Designing a minibinder against a HicB antitoxin

The target is a type II toxin-antitoxin system HicB family antitoxin from Desulfonatronum.

Target sequence: MQTLEYKNYMARVDFDARDNILVGRITEIEDMVSFHASTTEELNVAFVEAVEDYLSTCKAMGKPPSRTMSDKVTI

Starting binder: EINYTEEKVKIDFLPFKIREQFADEDGDVFFALSEDGKRRSYTAYSKEDAEELLKLGYKVYKLYRTEDGELEAVELKLQ

Predicted starting complex, target first:
């Protein structure tokens, strides 16, 4: 499946045949962040909004946001 | 410690694929809706974080399996 990237977050895209929509999930982080839309263009917008909402929520709680595992791993 | 009530809600607002993702976790899953009014993103939280968000005025839900194996959802309402 295709992937999306924004602010170093990546998401996997899946098709939900039961609801006939596109679903994305941010990957390689400890938190589960999911989003959906009816078209690929709207899904890109939903992804950006999900990342920004996640970051704002972490700030509101006073907690650092989780980052992708590639950002945390060194050789 | 906070006090809240649980009000049963229909699970249909949560897309099936997202329900499956959350239901793969053992135990109860707490999640919040996007606050900016788009209602197309959902983030799962620990119970402690979900309670913090509830105190901050977010809409917070709990997804769980009944003893019969059915998925049900409640909305948390701060007392």
């Amino acid at each position: 499946m295709q992937t999306l990237e924004y602010k170093n977050y990546m998401a996997r895209v899946d098709f939900d045949a039961r609801d006939n929509i596109l679903v994305g999930r941010i990957t390689e982080i400890e938190d589960m962040v999911s989003f959906h839309a009816s078209t690929t263009e709207e899904l890109n917008v939903a992804f950006v909004e999900a990342v920004e909402d996640y970051l704002s929520t972490c700030k509101a709680m006073g907690k650092p946001p989780s980052r992708t595992m590639s950002d945390k791993v060194t050789i | 410690e906070i006090n809240y009530t649980e009000e049963k809600v229909k699970i249909d607002f949560l897309p099936f694929k997202i329900r499956e993702q959350f239901a793969d976790e053992d135990g109860d899953v707490f999640f919040a809706l996007s606050e900016d009014g788009k209602r197309r993103s959902y983030t799962a939280y620990s119970k402690e974080d979900a309670e913090e968000l509830l105190k901050l005025g977010y809409k917070v839900y709990k997804l769980y399996r009944t003893e019969d194996g059915e998925l049900e959802a409640v909305e948390l309402k701060l007392q």

All structures and binding effects here come from computation, not measurement.

1. The binder's Arg39, in strand 3, only grazes target His36. What happens on changing arginine 39 to glutamine? Result: predicted binding is unchanged. Gln39 makes a backbone hydrogen bond to His36, and binder Tyr58 gains a hydrogen bond to target Thr57, without net benefit. The starting binder remains the best design so far.

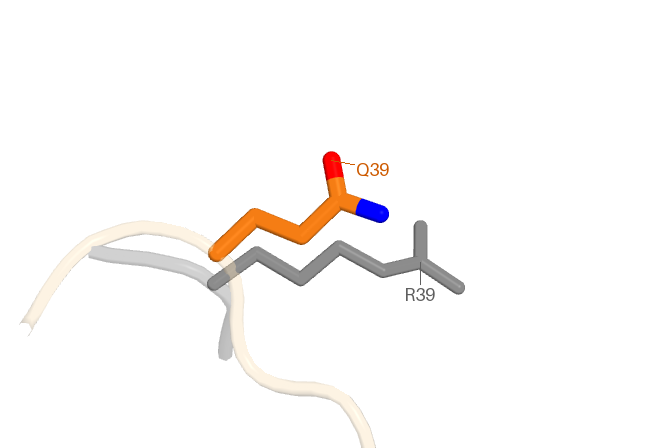
Arginine 39 (old, gray) to glutamine (new, orange), with target residues, blue in these close-ups, too distant to appear. These views use one predicted model apiece and draw its polar contacts as dashes; a bond that most other predictions lack is treated as absent in the text.

2. In binder helix 1, Ile18 rests against target Val23 and Ser34. What does isoleucine 18 to valine do? Result: predicted binding stays level, so Ile18 remains. The shorter valine reaches only Ser34, suggesting that this contact with Val23 contributes little.

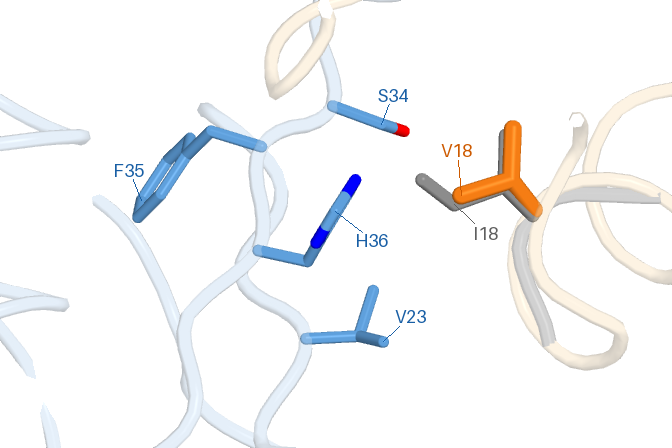
Isoleucine 18 to valine, with target Val23, Ser34, Phe35 and His36.

3. Binder Ser41, in strand 3, lies against target Phe35 and Ala50. How does serine 41 to glutamate fare? Result: predicted binding is unchanged, and the edit is dropped. Glu41 keeps the Ala50 contact, loses Phe35 and sits near the target's acidic Glu49 and Asp53. The contacts do not explain why these like charges are tolerated.

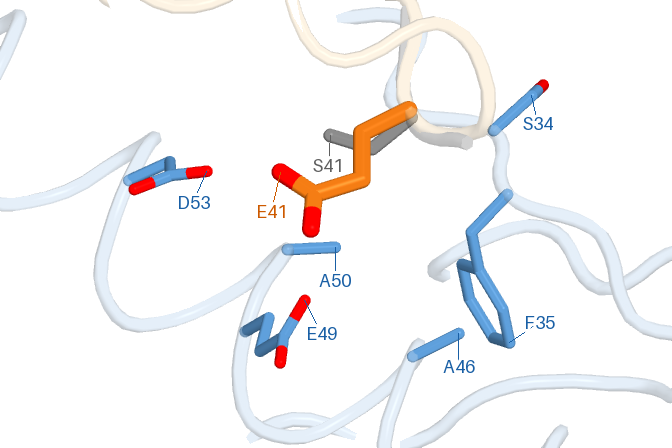
Serine 41 to glutamate, with target Phe35, Glu49, Ala50 and Asp53.

4. Phe22 in binder helix 1 packs against target Met32. What follows from phenylalanine 22 to tyrosine? Result: no change in binding is predicted, and Phe22 stays. Tyrosine meets Met32 too, so the shared ring probably does the work.

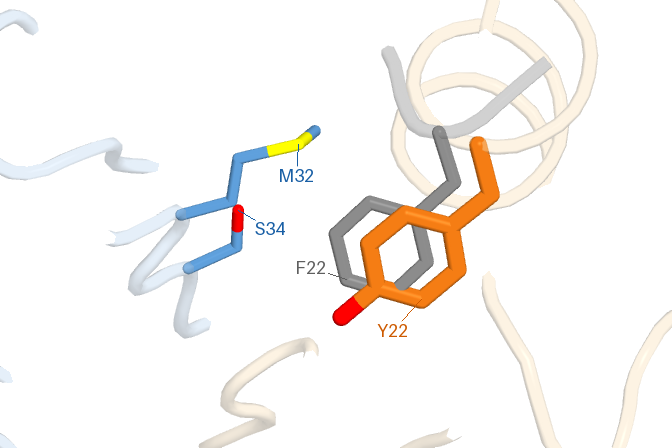
Phenylalanine 22 to tyrosine, with target Met32 and Ser34.

5. Binder Glu35, in strand 2, makes only slight contact with target Asp53. What is the effect of glutamate 35 to tyrosine? Result: predicted binding is unchanged, and Glu35 stays. Tyr35 forms a backbone hydrogen bond to Asp53, and binder Tyr58 bonds to target Thr57, but neither brings an evident gain.

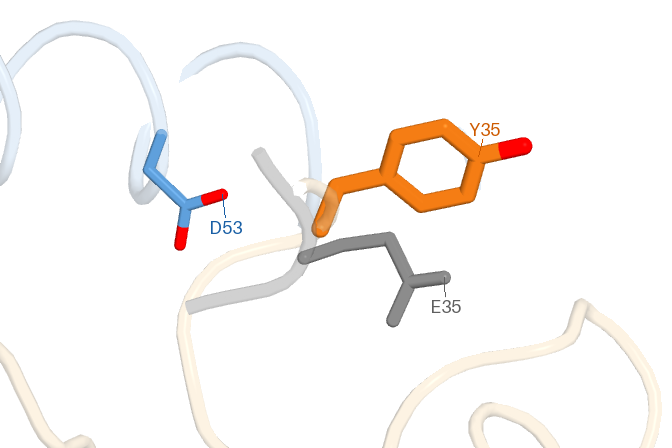
Glutamate 35 to tyrosine, with target Asp53.

6. Its binder neighbor Ser34 also just brushes target Asp53. What does serine 34 to histidine do? Result: predicted binding is improved, making this the best design so far. His34 packs against Asp53, probably because the larger polar ring spans a gap that serine leaves. Binder Asp36 and Thr43 gain contact with target Glu49 and Tyr54 respectively, while binder Arg40 loses its packing against target His36 and Ala46.

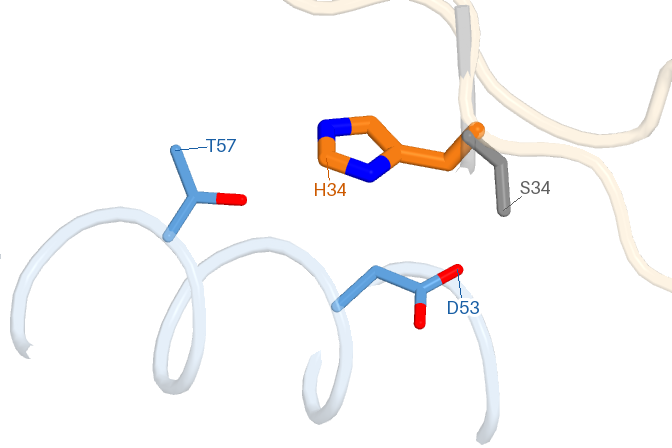
Serine 34 to histidine, with target Asp53 and Thr57.

7. With His34 in place, binder Arg40 in strand 3 lightly touches target Ser34, Phe35 and His36. How does arginine 40 to serine fare? Result: the mutant is predicted to bind more weakly and is set aside. Ser40 lies against target Phe35 and Ala50, while binder Asp36, Thr43 and Ala44 lose their packing on target Glu49, Tyr54 and Met32 respectively. The cost may come from a shift in how the strand sits.

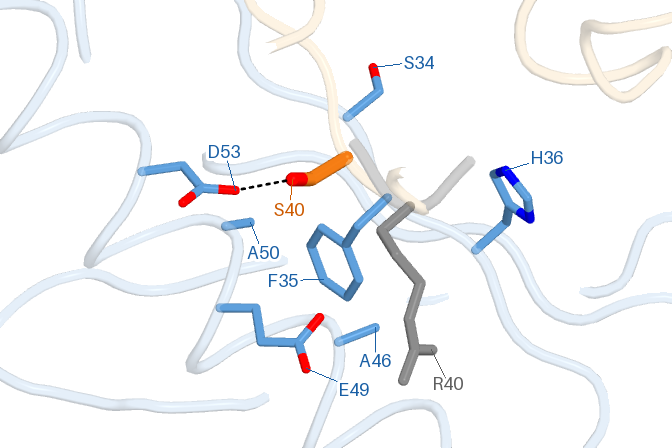
Arginine 40 to serine, with target Ser34, Phe35, His36 and Ala50.

8. Lys38, in a binder loop, has no lasting contact with the target. What happens with lysine 38 to aspartate? Result: predicted binding is reduced, so Lys38 stays. Asp38 makes a backbone hydrogen bond to target His36, and binder Glu52 and Tyr58 gain contacts, but binder His34 and Glu25 lose their packing on target Asp53 and Met32. Reversing the charge near an acid-rich surface may unsettle the fit.

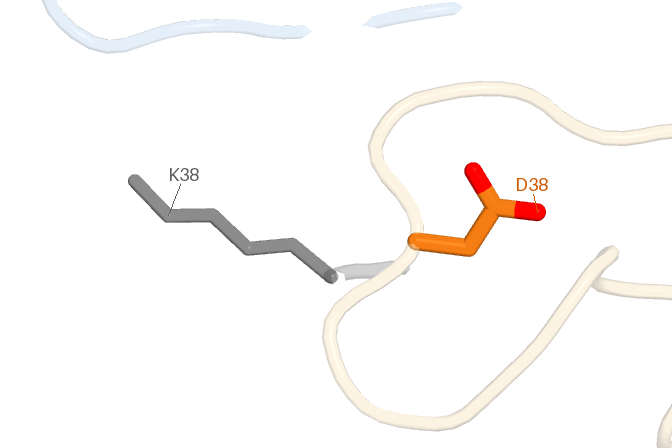
Lysine 38 to aspartate, with no target residue near enough to draw.

9. Binder Ala32, in strand 2, likewise makes no consistent target contact. What does alanine 32 to lysine do? Result: the edit is predicted to strengthen binding and joins His34 in the best design so far. Lys32 forms a salt bridge with target Asp53, and both packs against and hydrogen-bonds to target Thr57. Its length and positive charge likely suit this acidic helix. Binder His34 also gains a hydrogen bond to Asp53, and binder Arg39 a salt bridge to target Glu42, though binder Lys17, Thr43 and Tyr45 lose some packing.

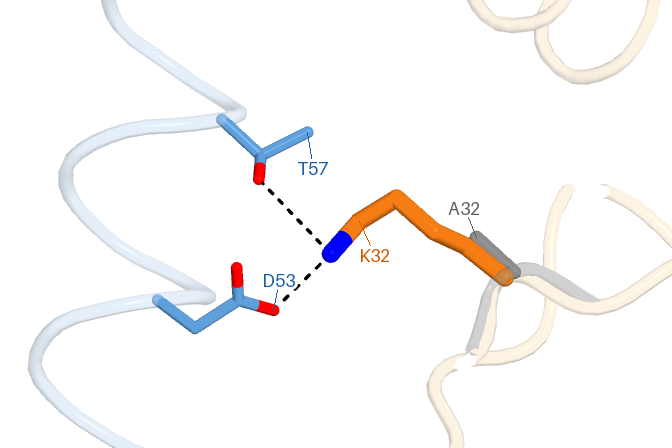
Alanine 32 to lysine, with target Asp53 and Thr57.

10. Phe16 in binder helix 1 leans on target Arg18 and makes backbone hydrogen bonds to target Asp16 and Asp19. What comes of phenylalanine 16 to tyrosine? Result: predicted binding is unchanged, and Phe16 stays. Tyrosine repeats these contacts, and its hydroxyl appears to add nothing.

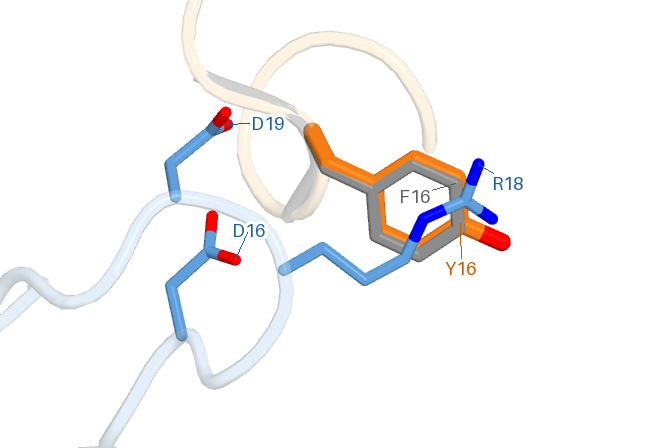
Phenylalanine 16 to tyrosine, with target Asp16, Arg18 and Asp19.

11. Binder Tyr42, in strand 3, pairs backbones with target Ser34, and packs against and hydrogen-bonds to target His36. How does tyrosine 42 to tryptophan fare? Result: predicted binding is greatly reduced, and Tyr42 stays. Trp42 keeps the pairing and packing but loses the hydrogen bond to His36. The site probably needs tyrosine's hydroxyl, its smaller ring, or both.

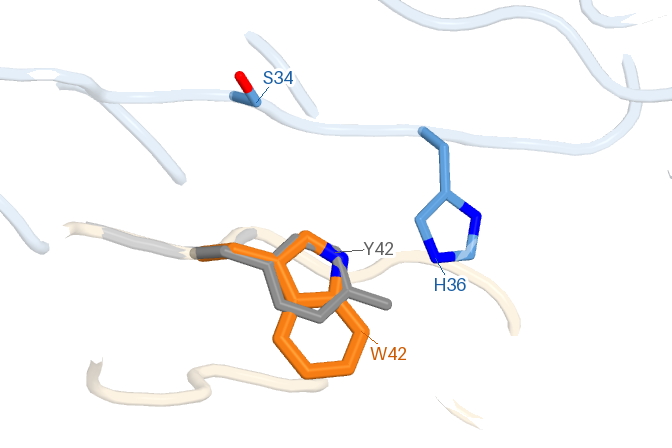
Tyrosine 42 to tryptophan, with target Ser34 and His36.

12. Further along that strand, binder Ala44 pairs its backbone with target Met32. What is the effect of alanine 44 to proline? Result: the edit is predicted to weaken binding and is dropped. Pro44 touches Met32, but the backbone hydrogen bond disappears, as does binder Tyr45's contact with target Met61. Proline has no amide hydrogen and fits strands poorly, which likely explains the loss.

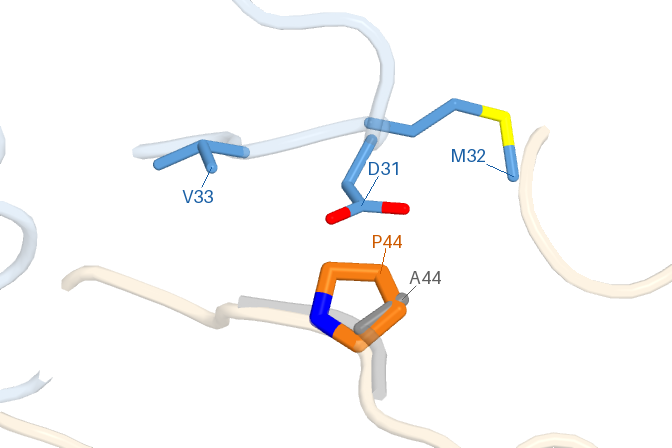
Alanine 44 to proline, with target Asp31, Met32 and Val33.

13. Asp49 in binder helix 2 rests on target Met61 and forms a salt bridge with target Lys63. What does aspartate 49 to glutamate do? Result: predicted binding holds steady, and Asp49 stays. Glutamate loses the Met61 contact but keeps the salt bridge, suggesting that charge matters more than length.

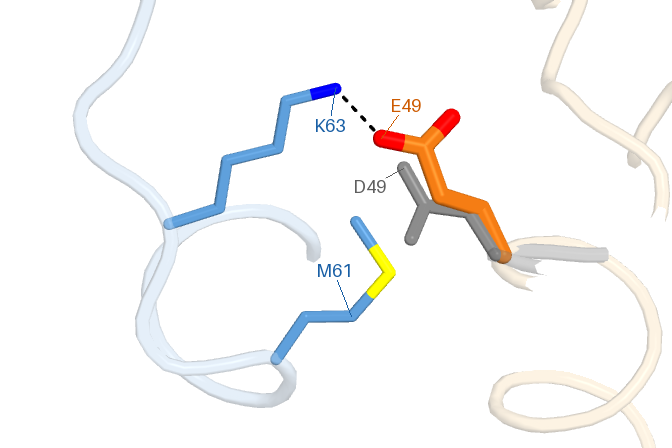
Aspartate 49 to glutamate, with target Met61 and Lys63.

14. With Lys32 present, binder Arg40 packs against target His36 and pairs backbones with it. How does arginine 40 to serine fare in this setting? Result: predicted binding is unchanged, and Arg40 stays. Serine preserves both interactions. The same edit was costly in mutant 7, so Lys32 may steady the interface enough to make arginine dispensable.

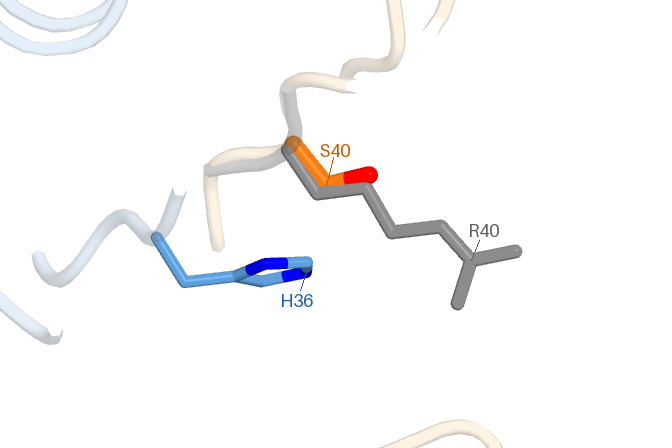
Arginine 40 to serine in the Lys32 design, with target His36.

15. Lys17 in binder helix 1 packs against target Asp14, Phe15 and Asp16, with a salt bridge to Asp14 and a backbone hydrogen bond to Asp16. What follows from lysine 17 to leucine? Result: predicted binding is unchanged, and Lys17 stays. Leucine retains the Asp16 contacts and meets target Val23. This hydrophobic packing may offset losing Asp14 and Phe15.

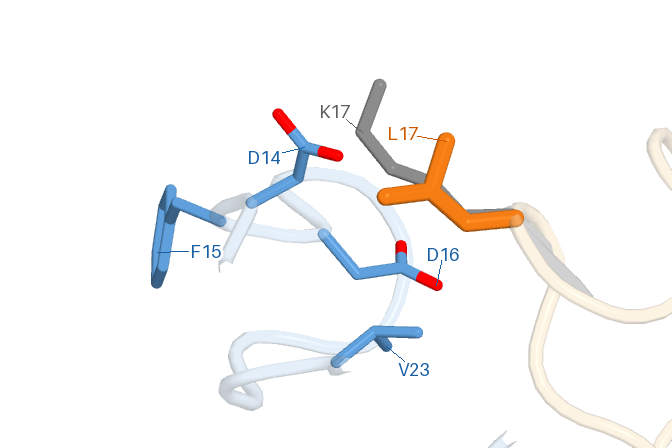
Lysine 17 to leucine, with target Asp14, Phe15, Asp16 and Val23.

16. Binder Asp49 still touches target Met61 and pairs its charge with target Lys63. What happens with aspartate 49 to leucine? Result: the mutant is predicted to bind more weakly and is not kept. Leucine packs against both residues but cannot form the salt bridge. Since glutamate was tolerated, the missing negative charge is the likely cause.

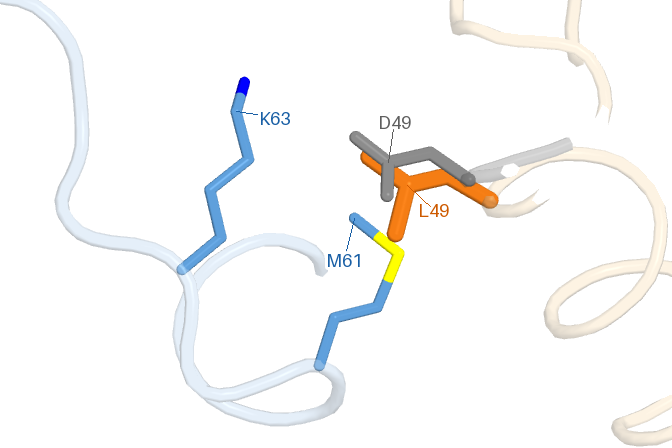
Aspartate 49 to leucine, with target Met61 and Lys63.

The best design overall is mutant 9, carrying serine 34 to histidine and alanine 32 to lysine. It is predicted to bind far more tightly than the starting binder, and its interface is modelled with confidence.

Final binder: EINYTEEKVKIDFLPFKIREQFADEDGDVFFKLHEDGKRRSYTAYSKEDAEELLKLGYKVYKLYRTEDGELEAVELKLQ

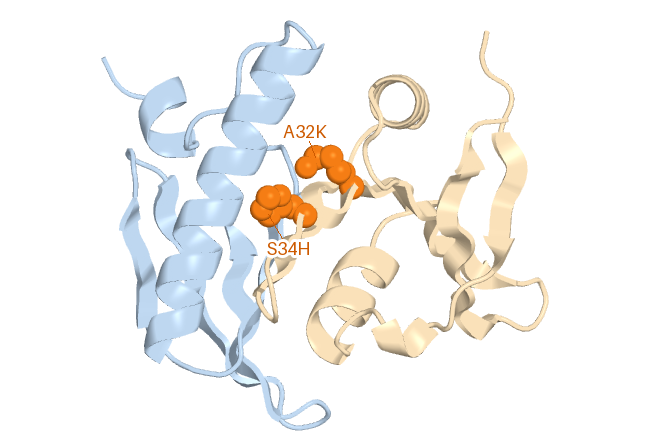
The final complex, with the target pale blue, the binder pale orange and the changed side chains His34 and Lys32 as orange spheres.

The predictions favor a binder that pairs a strand with the target's Met32 to His36 stretch, through the backbones of binder positions 40, 42 and 44. Position 42 is best left as tyrosine, which also hydrogen-bonds to target His36, and position 44 needs a backbone able to pair.

Beside this strand, they favor complementary side chains along the target's acidic helix: lysine at binder position 32 for Asp53 and Thr57, and histidine at 34 for Asp53. Binder position 49 suits either acid, facing target Lys63. Binder helix 1 covers the region around target Asp16, Val23 and Met32, and tolerates the edits tried at 16, 17, 18 and 22.

The predictions argue against tryptophan at binder position 42, proline at 44, leucine at 49 and aspartate at 38. Serine at 40 is tolerated only in the design that has Lys32.